The target was a PadR-family transcriptional regulator from the TACK group of archaea, and the sequence used may represent a single domain of it.

Target sequence: MIPMPRSYHGHGALRGLVLWVLSQSPANGAEIISTIEKMWWGLWRPSPGAVYPLLSSMAEEGVISRGPDGRYELTERGRRELEESYWVPQRKPMSVDVAIEELDGYVRYLEEVRGSGSLAGRGKRIAEIAERLRRLSEDA

Starting binder, a 65-residue minibinder with three helices: SLSQFYIKFIRAAENREEFEEFMRDFLEDLAEEDGRNLTPEIIEELMRKVMENYDDFYEEYLRQQ

A model of the two together, with the target as the first chain:
Amino acid sequence: MIPMPRSYHGHGALRGLVLWVLSQSPANGAEIISTIEKMWWGLWRPSPGAVYPLLSSMAEEGVISRGPDGRYELTERGRRELEESYWVPQRKPMSVDVAIEELDGYVRYLEEVRGSGSLAGRGKRIAEIAERLRRLSEDA
Amino acid sequence: SLSQFYIKFIRAAENREEFEEFMRDFLEDLAEEDGRNLTPEIIEELMRKVMENYDDFYEEYLRQQ
């Protein structure tokens, strides 16, 4: 028996990593991304466009909850999922809705790291992107 | 700890070779989910690092039995 087959039904691999990180300690999205990057020796970093929408759906499902400091924690349901689940590939073909979702994820990441001064010197680059996004919204 | 993540795969596998297959399958599934950043070259480097640490993970698994 192969308990973790490639095509076995369950939850996505990224979701499993998120559950595992949160089983170790509460974390916000940026901390989750950083922890996963360290788990993989700096060789791979999950994208905010993938992580943040996943966190939102996991919270809606009651698998994680967001505490008063903005960090997520596993619920009892989330702990059961971590212990009982197998992974399943979650392929999302690119679409307009997916692109907007990923953009929102990157913005949420920037909001979370702003308090550390990580945005210093980047205001003009951000303003240019914001103007391009504004123009897109006007053409819609 | 990090070893707890890998121990789930060790517990599921019969031996080192099957663990390697499970871990490679997991990384390939990650690439399908967020694949623009997880290239085949990076997967192979990750697998080398994982397998370099296999004995340490397995020893930790045994201590927990």

The site was largely hydrophobic and rich in tryptophan. It comprised the target's helical residues Ala13, Leu14, Leu17, Trp20, Met39 and Trp40, together with loops bearing Trp41, Leu43, Trp44, Ser47 and Trp87. All structures and outcomes described here were computed, and none was verified experimentally. Each round modified the best design so far, termed the incumbent, and was compared with it.

## Round 1: D34R

Binder Asp34, in the loop after helix 2, hydrogen-bonded to target Ser47 and packed against Ser47 and Ala50. D34R was predicted to match the incumbent and was not adopted. Arg34 lost those contacts and lay near the like-charged target Lys92, so the contacts did not explain the even result.

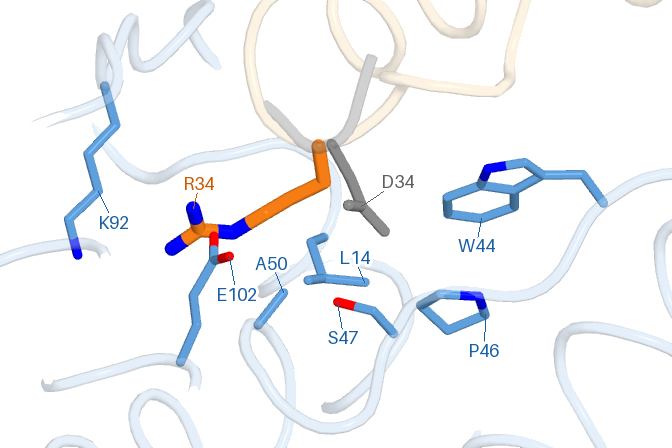
D34R beside target Ser47, Ala50 and Lys92, with the old side chain gray, the new one orange and target residues blue. Each close-up shows one of several predicted models, with close polar atoms joined by dashes; the text follows the consensus of the predictions, so the two can differ.

## Round 2: L2Y

Binder Leu2, at the start of helix 1, touched only target Met39. According to the model, L2Y probably raised affinity, and the variant became the incumbent. Tyr2 kept Met39 and also reached target Trp20 and Lys38. The larger, flat ring plausibly covered nonpolar surface that leucine had left exposed.

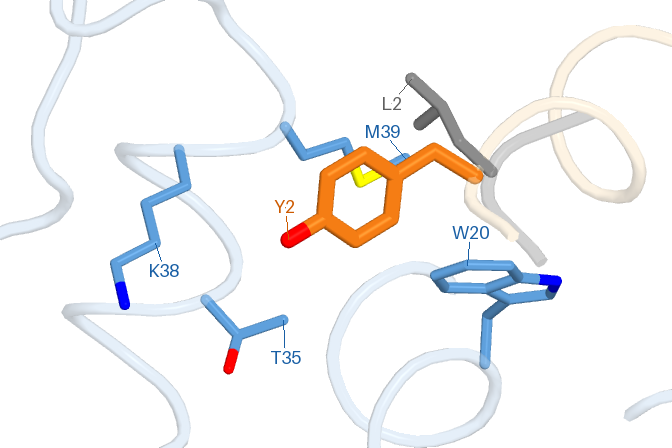
L2Y with target Trp20, Thr35, Lys38 and Met39.

## Round 3: F5M

Binder Phe5, in helix 1, packed against target Leu17, Trp20, Met39 and Trp40. With F5M, predicted engagement of the target was reduced, and the incumbent stood. Met5 retained all but Leu17. Although hydrophobic, a slender, flexible chain probably filled this pocket less completely than a rigid ring.

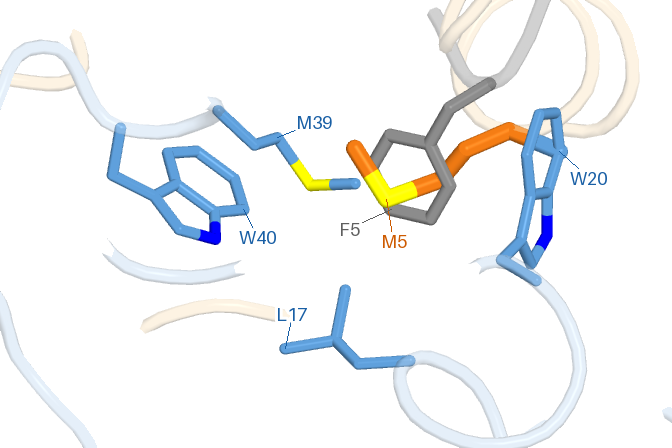
F5M among target Leu17, Trp20, Met39 and Trp40.

## Round 4: K49R

Binder Lys49, in helix 3, rested on target Trp41 and Leu43. K49R was expected to leave binding unchanged and was not retained. Arg49 had the same partners, as might be anticipated when both residues offer an aliphatic stem and a positive tip. Elsewhere, binder Asp29 lost contact with target Trp87 at no apparent net cost.

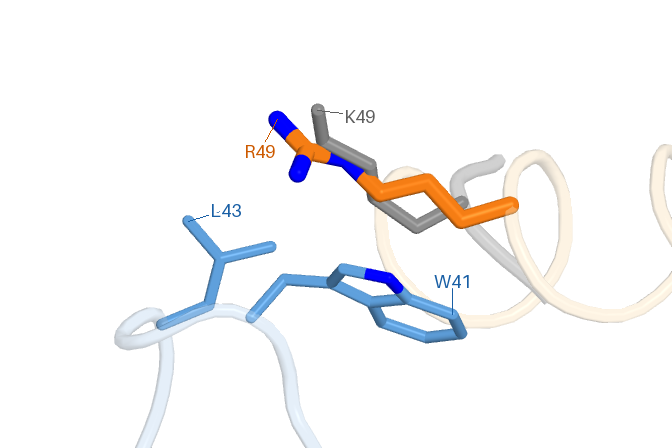
K49R next to target Trp41 and Leu43.

## Round 5: F5L

F5L placed a branched aliphatic residue where the binder's ring had met target Leu17, Trp20, Met39 and Trp40. The model suggested that this hindered recognition, so Phe5 was kept. Leu5 touched Trp20 and Met39 but neither Leu17 nor Trp40, apparently being too short to span the pocket.

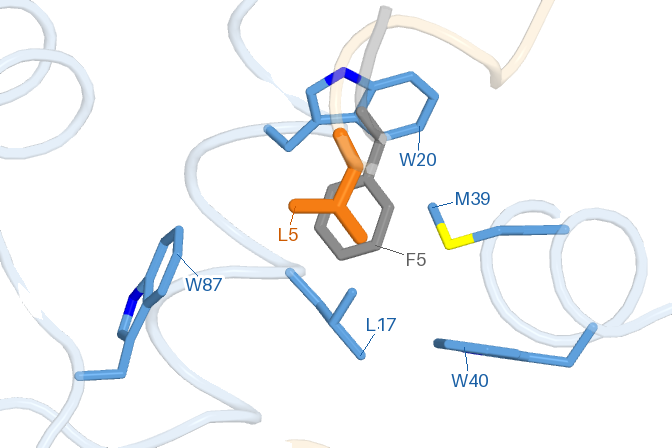
F5L with target Leu17, Trp20, Met39, Trp40 and Trp87.

## Round 6: F5V

F5V exchanged the same binder phenylalanine, lodged among target Leu17, Trp20, Met39 and Trp40, for valine. The variant was a weaker predicted binder than the incumbent and was discarded. Like leucine, Val5 reached only Trp20 and Met39. Every replacement so far had lost Leu17, suggesting that reach and shape mattered beyond hydrophobicity alone.

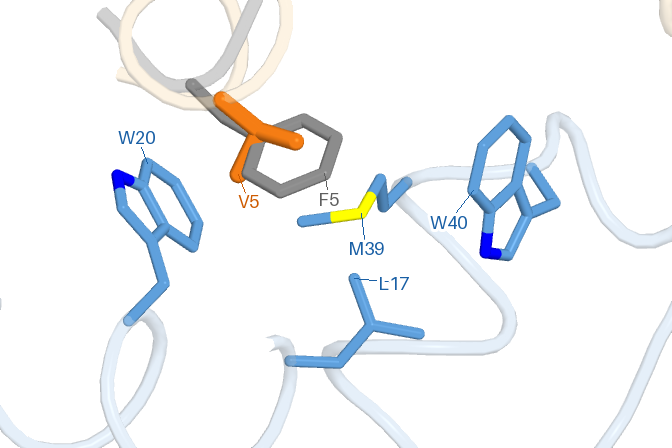
F5V amid target Leu17, Trp20, Met39 and Trp40.

## Round 7: F22W and L38Y

Binder Phe22, in helix 2, packed against target Pro3, while binder Leu38, in the following loop, lay against target Trp44. The pair F22W and L38Y was predicted to underperform the incumbent and was rejected. Trp22 only grazed target Trp87, and Tyr38 found no stable partner. Both larger rings may have fitted poorly, but their effects could not be separated.

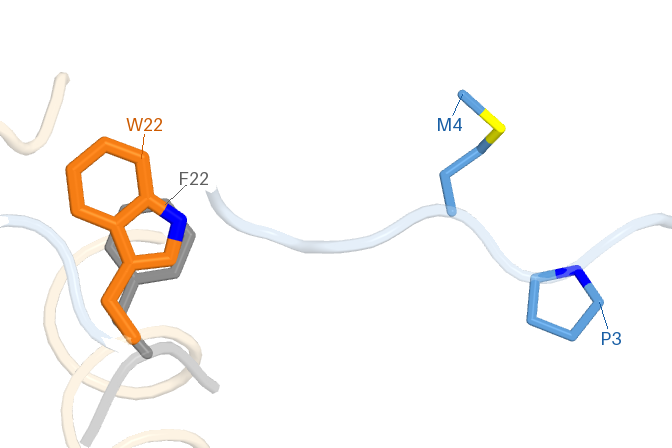
F22W near target Pro3 and Met4.

## Round 8: E33A

Binder Glu33, at the end of helix 2, packed against target Gly12, Ala13 and Gln90 and hydrogen-bonded to the backbone of Ala13 and Leu14. By the model's estimate, E33A probably boosted affinity, and it was carried forward.

Ala33 made only glancing contact with target Leu14 and Ala50, but binder Asp29 now packed against target Ala13 and hydrogen-bonded to its backbone. Alanine may have spared the cost of burying a carboxylate while a neighbor took over part of its role. Its high helix propensity could also have helped.

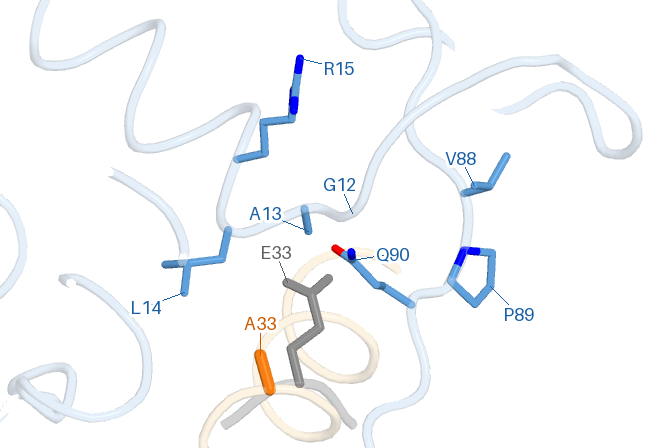
E33A beside target Gly12, Ala13, Leu14 and Gln90.

## Round 9: Y2L and Q4Y

In binder helix 1, Tyr2 contacted target Trp20, Lys38 and Met39, and Gln4 brushed Trp20. Combining Y2L with Q4Y reduced predicted engagement, and neither was kept. Leu2 again touched only Met39, while Tyr4 remained marginal to Trp20. Given round 2, losing the ring at position 2 was the likelier cause, although Q4Y was not tested alone.

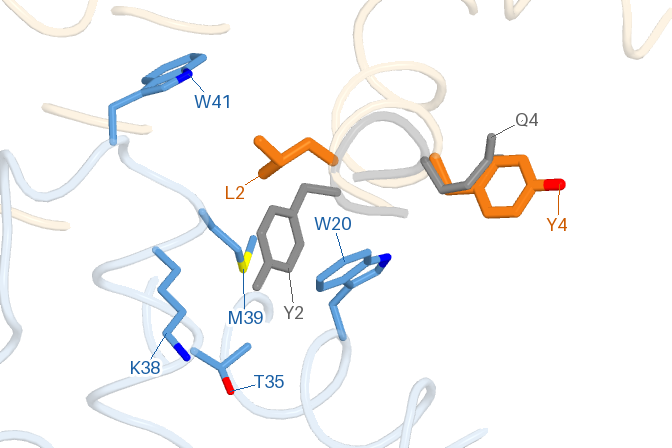
Y2L and Q4Y with target Trp20, Lys38 and Met39.

## Round 10: E45R

Binder Glu45, in helix 3, lay against target Leu43. E45R was expected to leave binding as it was, and the incumbent remained. Arg45 also packed against Leu43. This contact presumably used the aliphatic part of either side chain, making the sign of the charge unimportant.

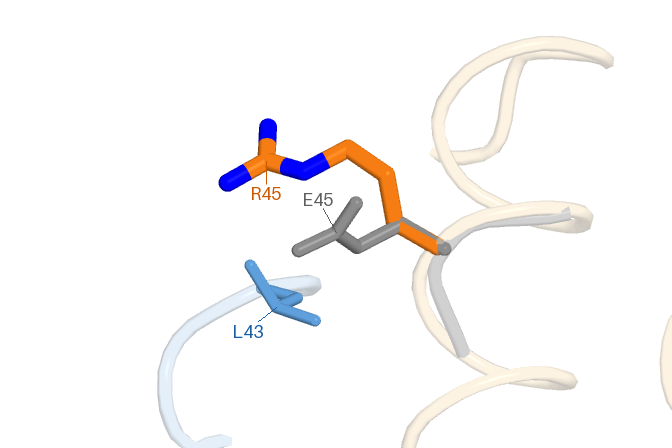
E45R alongside target Leu43.

## Round 11: R36L

Binder Arg36, in the loop between helices 2 and 3, formed a salt bridge with target Glu102. The model indicated that R36L impaired recognition, and it was dropped. Leu36 made no persistent target contact, and a second salt bridge, from binder Glu32 to target Arg91, also disappeared. Replacing a complementary charge with a nonpolar group probably suited this polar edge poorly.

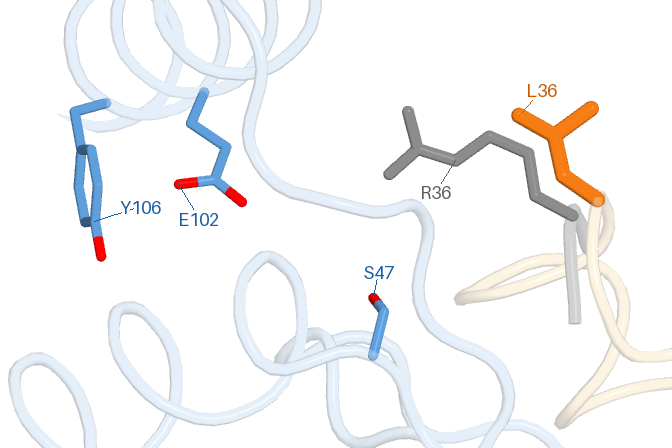
R36L with target Ser47, Glu102 and Tyr106.

## Round 12: Y2F

Y2F removed the hydroxyl from binder Tyr2, which packed against target Trp20, Lys38 and Met39. The variant was modelled as an equivalent binder, so tyrosine stayed. Phe2 preserved these contacts and added target Thr35, implying that the benefit at this position came from the ring rather than the hydroxyl.

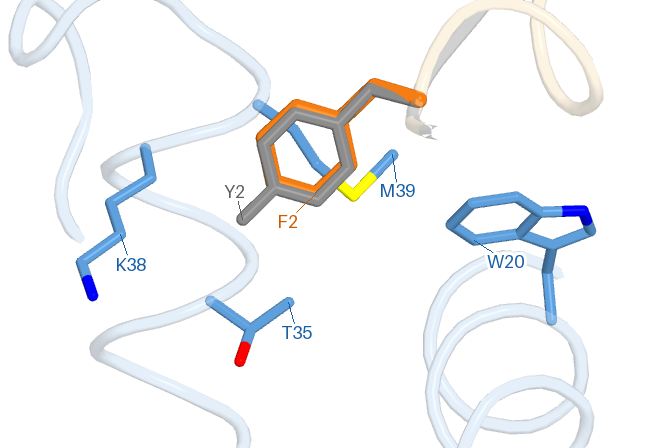
Y2F against target Trp20, Thr35, Lys38 and Met39.

## Round 13: Y6F and E32K

Binder Tyr6, in helix 1, packed against target Trp40 and hydrogen-bonded to the backbone of Met39. Binder Glu32, in helix 2, packed against target Arg91 and formed a salt bridge with it. Together, Y6F and E32K were predicted to outperform the incumbent, and both were adopted.

Phe6 gave up the hydrogen bond but contacted both target Trp40 and Trp41, whereas Lys32 had no lasting target partner. Binder Phe26 also gained target Trp40. Better packing around these tryptophans may have outweighed the lost polar interactions, but neither substitution could be credited individually.

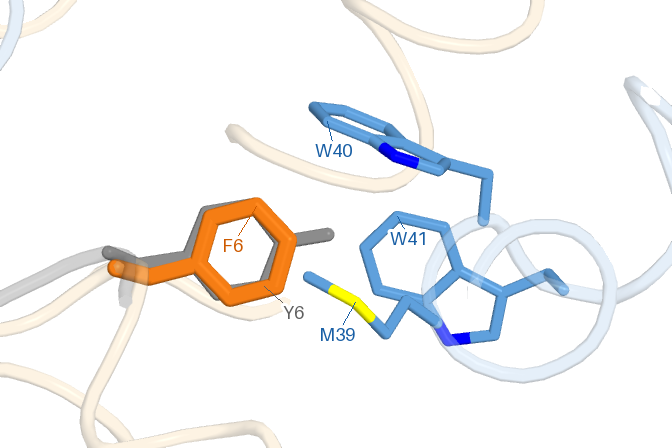
Y6F with target Met39, Trp40 and Trp41.

## Round 14: D25A and N37S

Binder Asp25, in helix 2, had no consistent target contact, and binder Asn37, in the loop, hydrogen-bonded to the backbone of target Arg45. According to the model, D25A with N37S probably did not alter affinity, and the pair was set aside. Ala25 remained unengaged, while Ser37 hydrogen-bonded to target Trp44. One polar contact appeared to have replaced another.

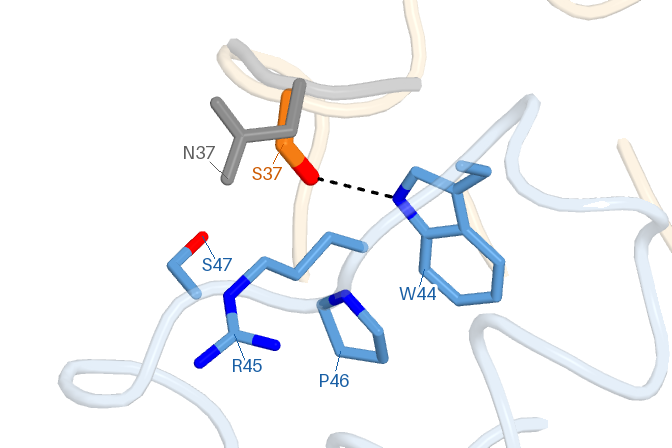
N37S near target Trp44, Arg45, Pro46 and Ser47.

## Round 15: F6P and K8L

In binder helix 1, Phe6 packed against target Trp40 and Trp41, and Lys8 against target Trp20 and Val88. With F6P and K8L, predicted engagement fell below that of the incumbent, which was retained. Pro6 made no sustained target contact, and Leu8 kept only Trp20. Proline both removes the aromatic ring and lacks the backbone NH that a helix uses, making it a plausible cause, though this round could not isolate it.

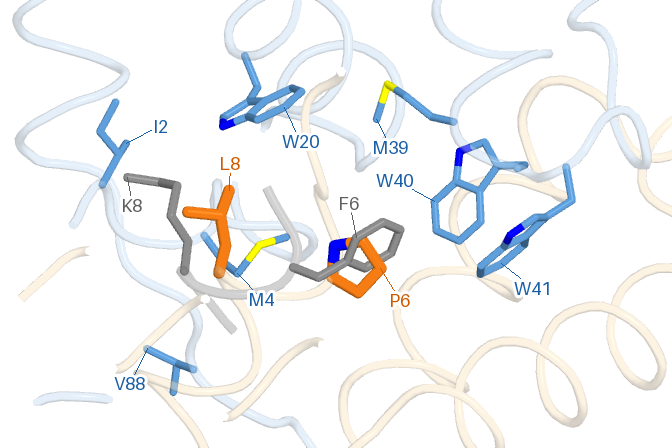
F6P and K8L with target Trp20, Trp40, Trp41 and Val88.

## Round 16: F5L

F5L was revisited in the current incumbent, where binder Phe5 still contacted target Leu17, Trp20, Met39 and Trp40. It was expected to weaken binding and was not adopted. Leu5 now touched Trp20 alone. The intervening substitutions had apparently not relieved the need for a ring that filled this pocket.

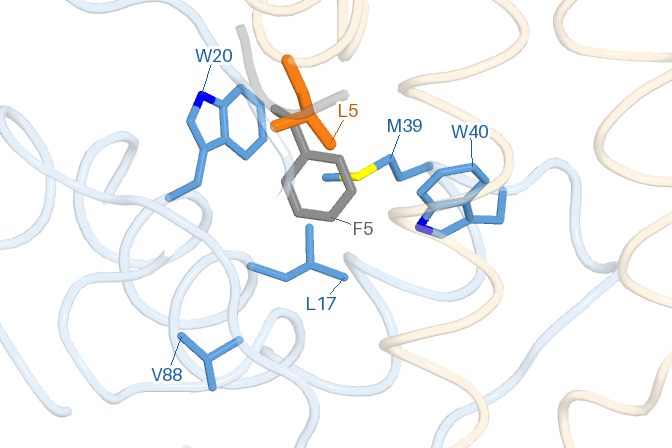
F5L in the current incumbent, with target Leu17, Trp20, Met39 and Trp40.

## Round 17: K8L and E45R

Binder Lys8 rested on target Trp20 and Val88, and binder Glu45 on target Leu43. The model suggested that K8L with E45R did not affect recognition, and the incumbent stood. Leu8 scarcely reached Trp20, while Arg45 maintained the Leu43 contact. Since E45R alone had been neutral in round 10, K8L was probably tolerated too, which pointed to F6P as the main liability in round 15.

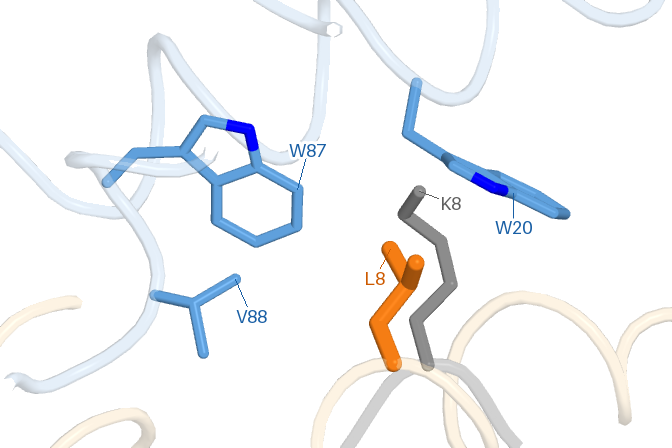
K8L near target Trp20, Trp87 and Val88.

## Final design

The best design was the round 13 variant, carrying L2Y, Y6F, E32K and E33A. It was predicted to bind far better than the starting design, and its interface was modelled with confidence.

Final sequence: SYSQFFIKFIRAAENREEFEEFMRDFLEDLAKADGRNLTPEIIEELMRKVMENYDDFYEEYLRQQ

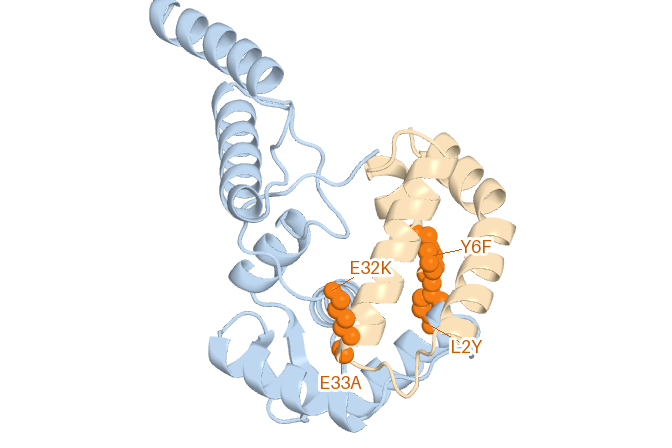
The final complex, with the target pale blue, the binder pale orange and the side chains that differ from the start as orange spheres.

## What the predictions favored

Above all, the predictions favored aromatic residues along binder helix 1. Position 5 called for phenylalanine, spanning target Leu17, Trp20, Met39 and Trp40. Position 2 accepted tyrosine or phenylalanine beside target Lys38 and Met39. Phenylalanine at position 6 covered target Trp40 and Trp41, although it was introduced only together with E32K.

The rest of the hydrophobic face included binder Phe9, Met23, Phe26, Leu27, Leu30, Leu46 and Val50, which collectively met target Ala13, Leu14, Leu17, Trp40, Trp41, Leu43, Trp44 and Trp87. These binder positions were never varied, so their importance was inferred from contacts alone.

Near target Ala13 and Leu14, a small alanine was preferred to glutamate at binder position 33. Arginine was preferred to leucine at position 36, although its salt bridge to target Glu102 was not among the final design's contacts. Binder positions 34, 45 and 49 tolerated the alternative charged residues tried, without predicted gain.

The changes to avoid, on these predictions, were aliphatic residues in place of the rings at binder positions 2 and 5, leucine at position 36, the combined enlargement of positions 22 and 38 and, probably, proline within helix 1.